# A helical minibinder against a Mucilaginibacter membrane protein

The target was a putative membrane protein from Mucilaginibacter, possibly a single domain of it: MKKLIYPVLGLALMFSVQSCMDNYKAKYLNEKTLADDAGISLIKNGIEGGMTEIAASKIALKNSQNPQVVSLAQMMIADHTKANKVLDSIEDDKLISEKDTISGEHKEMLDSLQTKTGAAFDRAYVSMMIHDHKEAIDLFKDASDDKNQTIQDFARQTLPTIEQHLEMAKNIDASLK

The starting binder was a three-helix protein of 65 residues: MSIASAIKIITLLIELIIEMRRAKSSEEDIRKVVKHIKKGKDDPELLQLIIANQIYQARFKRRRQ

Backbone model:
């Protein structure tokens, strides 16, 4: 009976070592060719953020009568639709398989926005745009030094647009008093 | 394809299934995984790397939750 234990233990140890080497190769591939953890976070959080901001801005086109808010919302839809098309292409090219969904937190914020009109809507929308773009700036700054050239280039090319969106939202916020 | 490559691919696919269950992968996630794995269908070495990459992603998804 003992003569089968040692070959089975030897086989199990061999599979354990091979599994560790495969995880190392997969991590190296992500860091050098596909996407590392920071790159996956940029792509996933960038797409989620853009989906949220497009949805919020479509609500703004319905619920706001402030020309500055409407103009910002139109720009948000156009710029984030364009950015998300590029992110979707990178996501597919980098073999990222997790589905794209709006977070529960952002769904709650969108539901709240839908119930507001007038000045209350404008304040809530602009506050949301400021908050989300501050987070996006941090995300894209981190990705601007990513090891993957495609991710680095996209982050560096897109960061000025995100900064512009933030400054426009801040200017509108100051005017909403 | 060699017998050793076939055994390796099967072992990686089993590990992938386990990790996707642990990550609570959706039906849409699984369809995307299959789409990406098919990109390596004609190159056994590439296929092994793609499957290992999908295992890594399932583990990363779990760490983010």
């Amino acid at each position: 009976m003992k003569k089968l234990i040692y070959p089975v233990l030897g086989l199990a140890l061999m599979f354990s070592v091979q599994s560790c080497m495969d995880n190392y190769k997969a991590k190296y591939l992500n860091e050098k060719t596909l996407a590392d953890d920071a790159g996956i976070s940029l792509i996933k959080n960038g797409i989620e953020g853009g989906m949220t901001e497009i949805a919020a801005s479509k609500i703004a086109l319905k619920n706001s009568q402030n020309p500055q808010v409407v103009s910002l919302a139109q720009m948000m839809i156009a710029d984030h639709t364009k950015a998300n098309k590029v992110l979707d292409s990178i996501e597919d090219d980098k073999l990222i398989s997790e589905k794209d969904t709006i977070s529960g937190e952002h769904k709650e914020m969108l539901d709240s926005l839908q119930t507001k009109t007038g000045a209350a809507f404008d304040r809530a929308y602009v506050s949301m745009m400021i908050h989300d773009h501050k987070e996006a700036i941090d995300l894209f700054k981190d990705a601007s030094d990513d090891k993957n050239q495609t991710i680095q280039d996209f982050a560096r090319q897109t960061l000025p647009t995100i900064e512009q969106h933030l400054e426009m939202a801040k200017n509108i916020d100051a005017s909403l008093k | 394809m060699s017998i050793a490559s076939a055994i390796k691919i099967i072992t990686l696919l089993i590990e992938l299934i386990i990790e996707m269950r642990r990550a609570k992968s959706s039906e849409e996630d699984i369809r995307k995984v299959v789409k990406h794995i098919k990109k390596g269908k004609d190159d056994p070495e590439l296929l092994q790397l793609i499957i290992a990459n999908q295992i890594y992603q399932a583990r990363f998804k779990r760490r983010r939750q």

The site centered on target residues E91 to D100, where acidic side chains flank L95, I96 and S97, and extended to a helix bearing D37 and I40. The binder met it mainly with helices 2 and 3. All structures and outcomes here came from prediction rather than measurement, and real binding may differ. Each mutant carried substitutions in the binder and was compared with the baseline, the best design up to that point.

## Helix 2 and the target's acidic residues

I30->V + I37->L was computed to be favorable. Neither helix 2 position held a steady contact with the target before or after. Elsewhere, binder E45 gained a salt bridge to target K25, and binder L49 settled against target L29. A small adjustment of helix packing may have been responsible. Both substitutions entered the baseline.

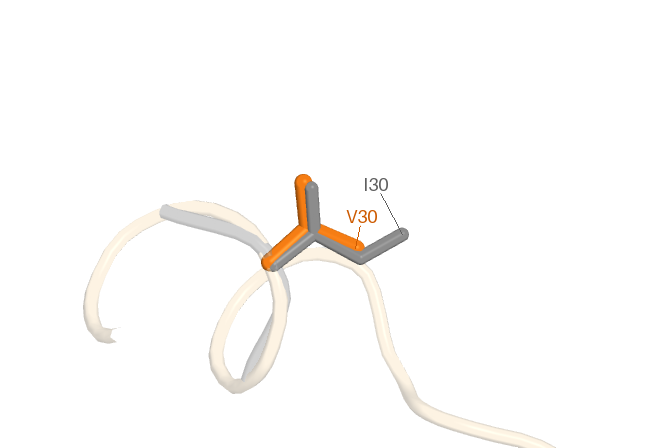
I30->V, with no target residue near enough to draw and the old binder laid onto the new pose; close-ups show old side chains in gray, new ones in orange and target residues in blue. In every panel, a dashed line is a polar contact in that particular model; only those that persist from model to model count as bonds in the text.

K32->T + E45->F was strongly disfavored by the calculation, which could not place the mutant reliably. Binder K32, in helix 2, had paired with target E91 and rested against S97, while binder E45, in helix 3, had paired with target K25. Neither replacement carries a charge, so lost ion pairs were a plausible cause.

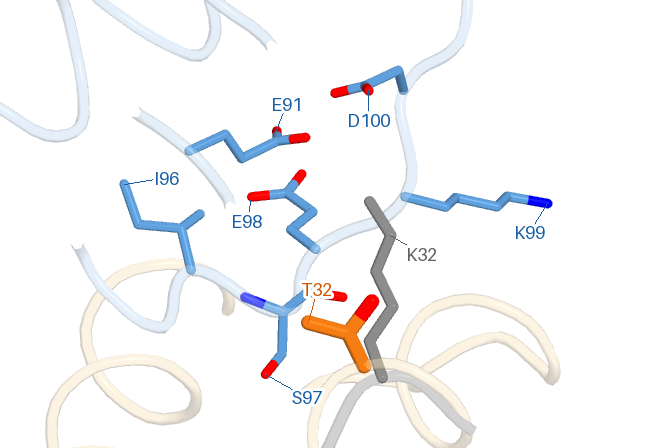
K32->T on the earlier design's pose, near target E91, S97 and D100.

S5->D + K32->Y + D43->S gave a much poorer predicted binder, with no dependable binding mode. Binder S5, in helix 1, had made no lasting contact, but the loop residue D43 had formed a salt bridge with target K25. Tyrosine at position 32 has length but lacks the positive charge that complemented target E91.

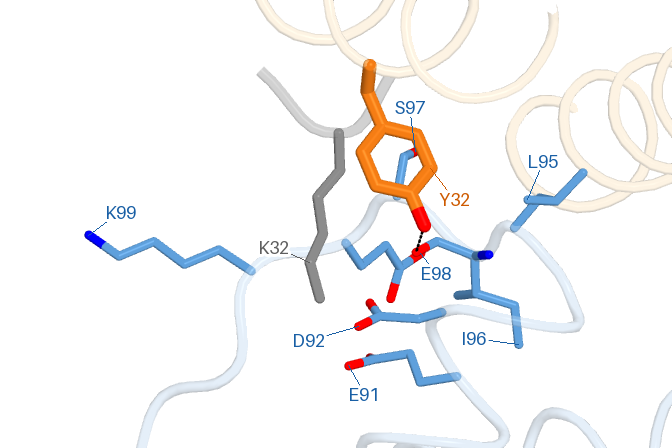
K32->Y beside target E91, D92 and S97.

H36->L + Q57->F + K61->R was computed to be highly unfavorable, and its position on the target was uncertain. Binder H36, in helix 2, had hydrogen-bonded to the backbone of target I96, and binder Q57, in helix 3, to that of target L95 and S97. Leucine and phenylalanine side chains cannot make such bonds, which probably mattered more than the conservative change at binder K61, next to target E98.

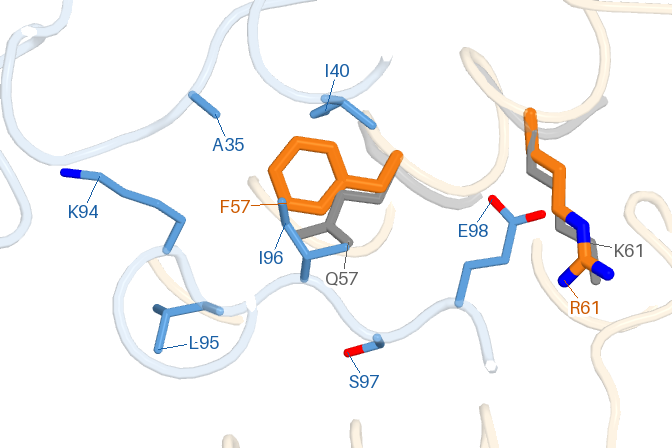
Q57->F and K61->R on the earlier design's pose, near target I40, L95, S97 and E98.

## The surface around target L95 and K25

D29->E + D43->N + L46->Y was computed to be roughly neutral and was not retained. In a shifted pose, binder E29 of helix 2 kept the aspartate's hydrogen bond to the backbone of target K99. Binder N43 lost the link to target K25. Binder L46, in helix 3, had nestled against target Y24, K25 and Y28, whereas tyrosine only grazed target L95. The salt bridges of binder E45 and R63 also disappeared, suggesting that these outlying contacts could be spared in this pose.

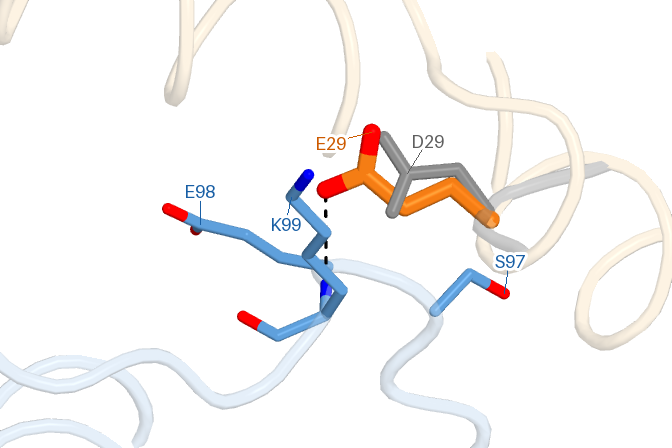
D29->E near target S97, E98 and K99, with the old binder laid onto the new pose.

L46->D + I50->L yielded a far poorer predicted binder that could not be docked with confidence. Both positions lay in helix 3, with I50 against target L95. Position 46 had accepted tyrosine, but aspartate is small, charged and costly to bury beside the target's aromatic rings. The altered branching at position 50 may also have spoiled the fit.

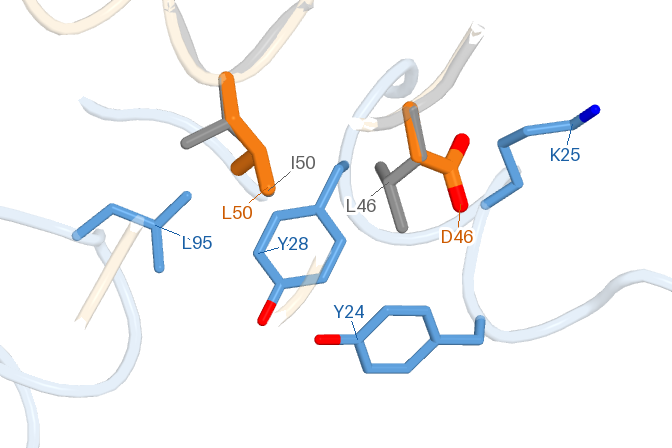
L46->D and I50->L on the earlier design's pose, with target Y24, K25, Y28 and L95.

The calculation heavily disfavored N53->A + K61->Q, finding no convincing complex. Within helix 3, N53 had only brushed target L34, K94 and L95, and K61 had lain against target E98. Removing a positive charge near that glutamate may have hurt, but such modest contacts did not fully explain the result.

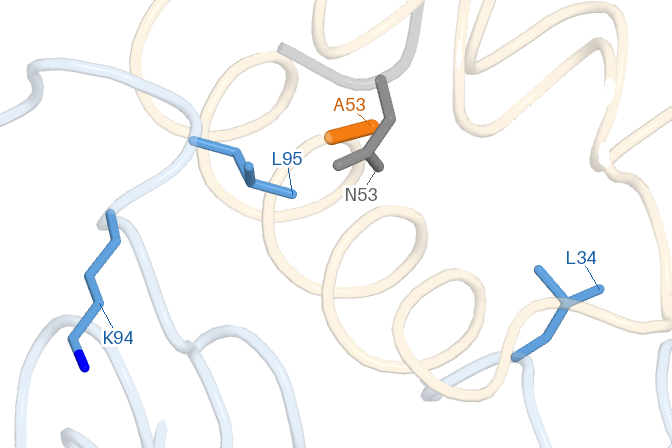
N53->A beside target L34, K94 and L95.

H36->W + D43->K was computed to be very unfavorable, leaving the binding mode unresolved. Binder H36 had fitted against target D92 and L95 while bonding to the I96 backbone, a space that tryptophan might overfill. Although position 43 had tolerated losing its charge, lysine there could repel target K25.

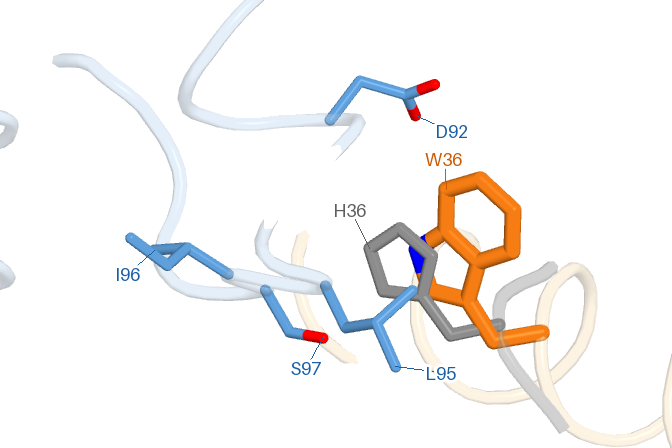
H36->W on the earlier design's pose, among target D92, L95, I96 and S97.

E28->L + K39->A + E45->I was also a far poorer predicted binder, with no trustworthy placement. Binder K39, in helix 2, had used both parts of lysine: its charged tip paired with target D92, and it lay against hydrophobic L95. Alanine could replace neither role. Binder E28 had touched target K99 and binder E45 had paired with target K25, so the blame could not be assigned to one position.

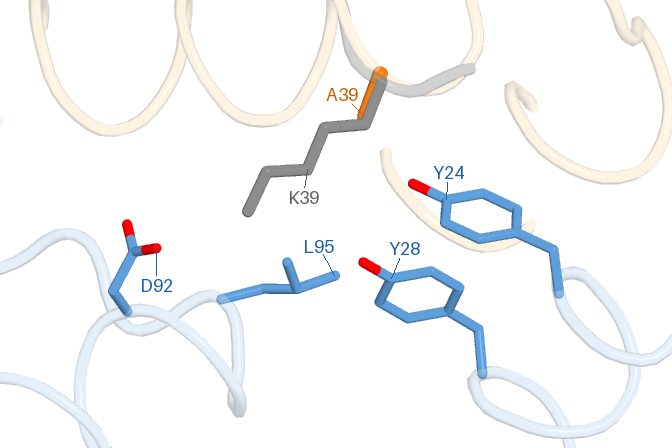
K39->A on the earlier design's pose, near target Y24, Y28, D92 and L95.

## The S97 loop and the D37 helix of the target

R21->W + D29->E + V33->A was favored by the calculation. Binder V33, in helix 2, had made only glancing contact with target S97, whereas A33 formed a backbone hydrogen bond with it. Binder E29 spread along target S97, E98 and K99, despite the like charge of E98. Position 21, in helix 1, stayed clear of the target. As the pose shifted, binder K39 gained a hydrogen bond to the backbone of target D92, and binder S26 left target K99. The smaller alanine may have let the helix approach more closely, though its effect was not isolated. All three substitutions joined the baseline.

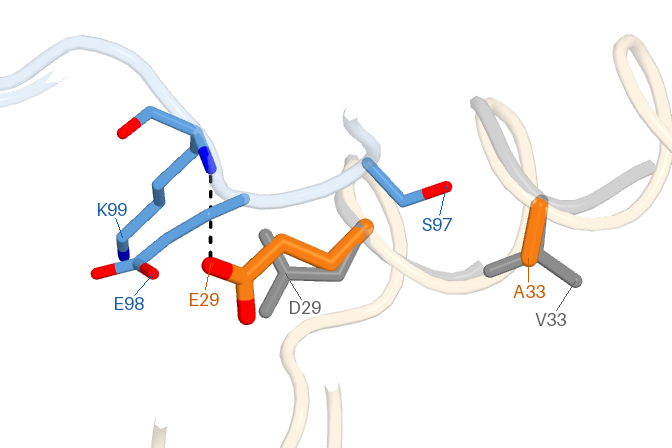
D29->E and V33->A along target S97, E98 and K99, with the old binder laid onto the new pose.

A33->H + K35->Y + F60->K was computed to be severely unfavorable, and no reliable complex emerged. Histidine probably crowded the close approach to target S97. Tyrosine could not reproduce the salt bridge between binder K35, in helix 2, and target D92. In helix 3, lysine replaced a ring that had covered target D37 and I40.

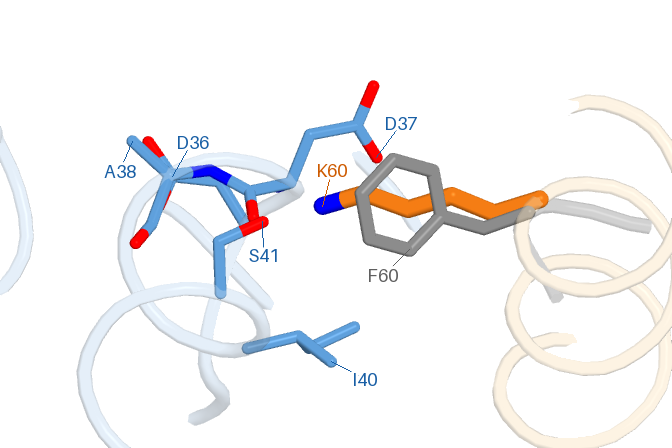
F60->K on the earlier design's pose, near target D37, I40 and S41.

A33->V + Y56->F + F60->Y made a poorer predicted binder. The pose moved, and binder V33 again only skimmed target S97. In helix 3, F56 lacked the hydroxyl with which Y56 had hydrogen-bonded to target D37, and Y60 did not keep the contacts of F60 with target D37 and I40. Each substitution looked conservative, yet each position lost an interaction.

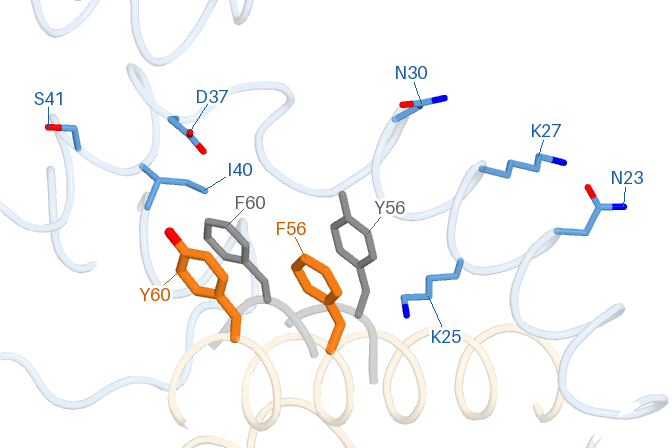
Y56->F and F60->Y near target K27, D37 and I40.

D42->Q + E45->Q + Q65->M gave a better predicted binder and became the baseline. The pose shifted, but neither the loop positions 42 and 65 nor position 45 in helix 3 touched the target steadily before or after; the earlier link from binder E45 to target K25 had already gone. The contacts therefore offered no explanation. Shedding negative charge might have helped against an acidic site.

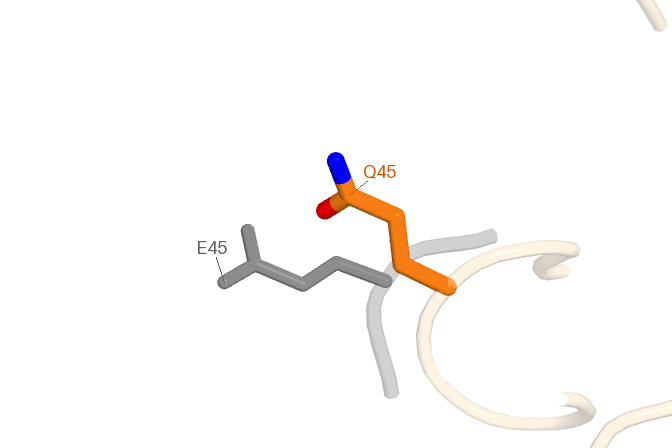
E45->Q, with no target residue close enough to be drawn.

## Charged and aromatic side chains across the interface

K32->N + H36->M + Y56->V was strongly disfavored by the calculation and had no well-defined pose. Binder K32 had by now bridged target E91 and D100 and hydrogen-bonded to the E98 backbone, a reach that short, neutral asparagine lacks. Methionine and valine were likewise ill-suited to the hydrogen bonds that binder H36 and Y56 had made with target I96 and D37.

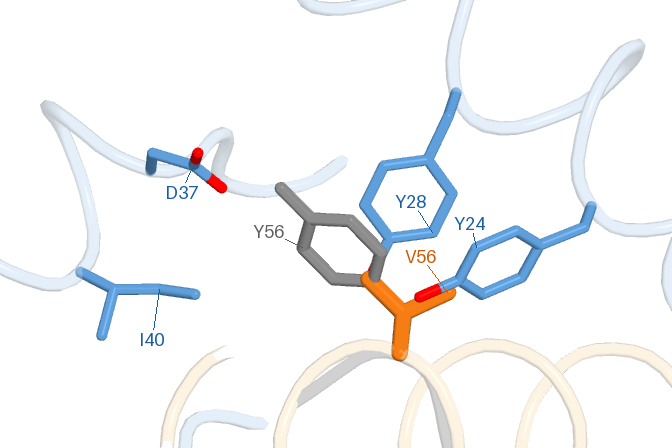
Y56->V on the earlier design's pose, near target Y24, Y28, D37 and I40.

L12->A + E29->R + K35->R was computed to be very unfavorable, with the binder's placement left in doubt. Binder L12, in helix 1, had lightly touched target S19, and shrinking it might have loosened the binder's fold. Arginine at position 29 could attract target E98 but repel K99, while at position 35 it preserved the charge facing target D92. The contacts singled out no cause.

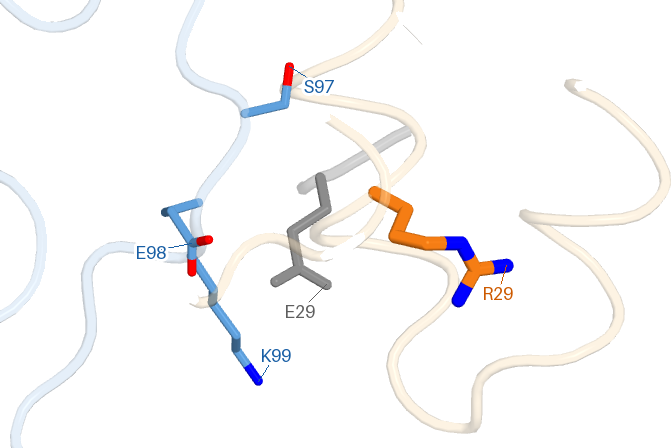
E29->R on the earlier design's pose, beside target S97, E98 and K99.

K8->T + Y56->R + F60->R was a much poorer predicted binder, for which no credible pose was found. Binder K8, in helix 1, had no steady partner in the baseline. The arginines offered positive charge to target D37 but displaced the rings of binder Y56 and F60, suggesting that charge alone did not satisfy this patch.

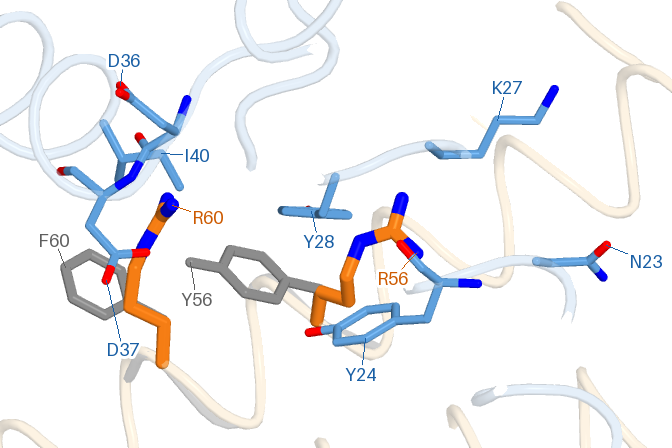
Y56->R and F60->R on the earlier design's pose, near target K27, D37 and I40.

The calculation strongly disfavored H36->Y + L49->I + F60->L. Binder Y36 nevertheless kept the hydrogen bond to the backbone of target I96 and added one to D92. Binder L60 still touched target D37 but lost I40, and position 49, in helix 3, remained out of contact. Elsewhere, binder K32 gained a hydrogen bond to the target I96 backbone, K61 met target E98, and E28 lost its bond to the target D100 backbone. Poorer coverage of target I40 may have contributed, but the contacts did not account for so large a decline.

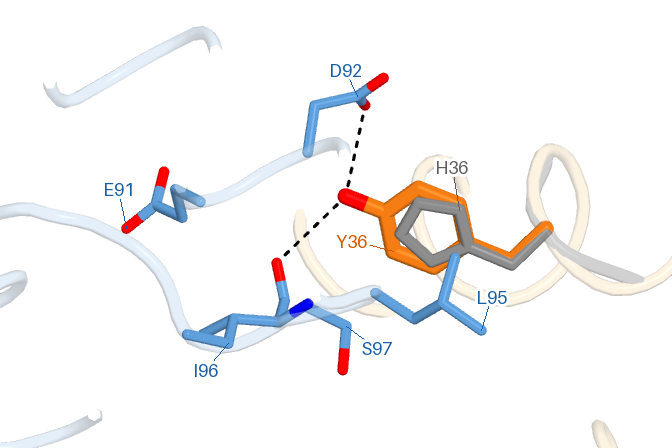
H36->Y among target D92, L95, I96 and S97, with the old binder laid onto the new pose.

## The whole complex

The best design carried R21->W + D29->E + I30->V + V33->A + I37->L + D42->Q + E45->Q + Q65->M. It was a far better predicted binder than the start, with a confidently modelled interface: MSIASAIKIITLLIELIIEMWRAKSSEEEVRKAVKHLKKGKQDPQLLQLIIANQIYQARFKRRRM

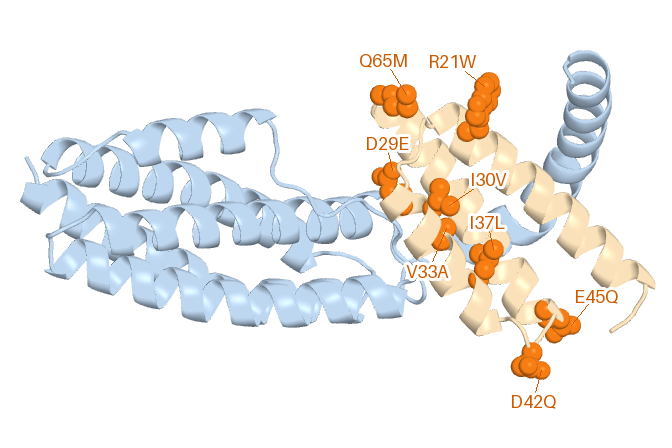
The final complex, with the target in pale blue, the binder in pale orange and side chains that differ from the start as orange spheres.

## What this target wants from a binder

The predictions favored a row of lysines on binder helix 2: K32 for target E91 and D100, and K35 and K39 for target D92. Alongside them, they favored a small residue at position 33 near target S97, glutamate at 29 along target E98 and K99, and histidine at 36 bonding to the target I96 backbone.

On helix 3, the preferred design kept hydrophobic I50 against target L95, with the amides of Q54 and Q57 hydrogen-bonding to target L95 and S97. Binder Y56 offered a hydroxyl to target D37, and F60 laid a nonpolar ring over target D37 and I40. Binder R63 and R64 paired with target D37 and E98, though neither was varied.

The calculations disfavored mutants that removed the helix 2 lysines, enlarged position 33, put aspartate at 46, or replaced H36, Y56, Q57 or F60. Because substitutions always came in groups, these preferences were inferences about individual positions. Overall, the predictions favored preserving this central set of side chains while adjusting the residues around it.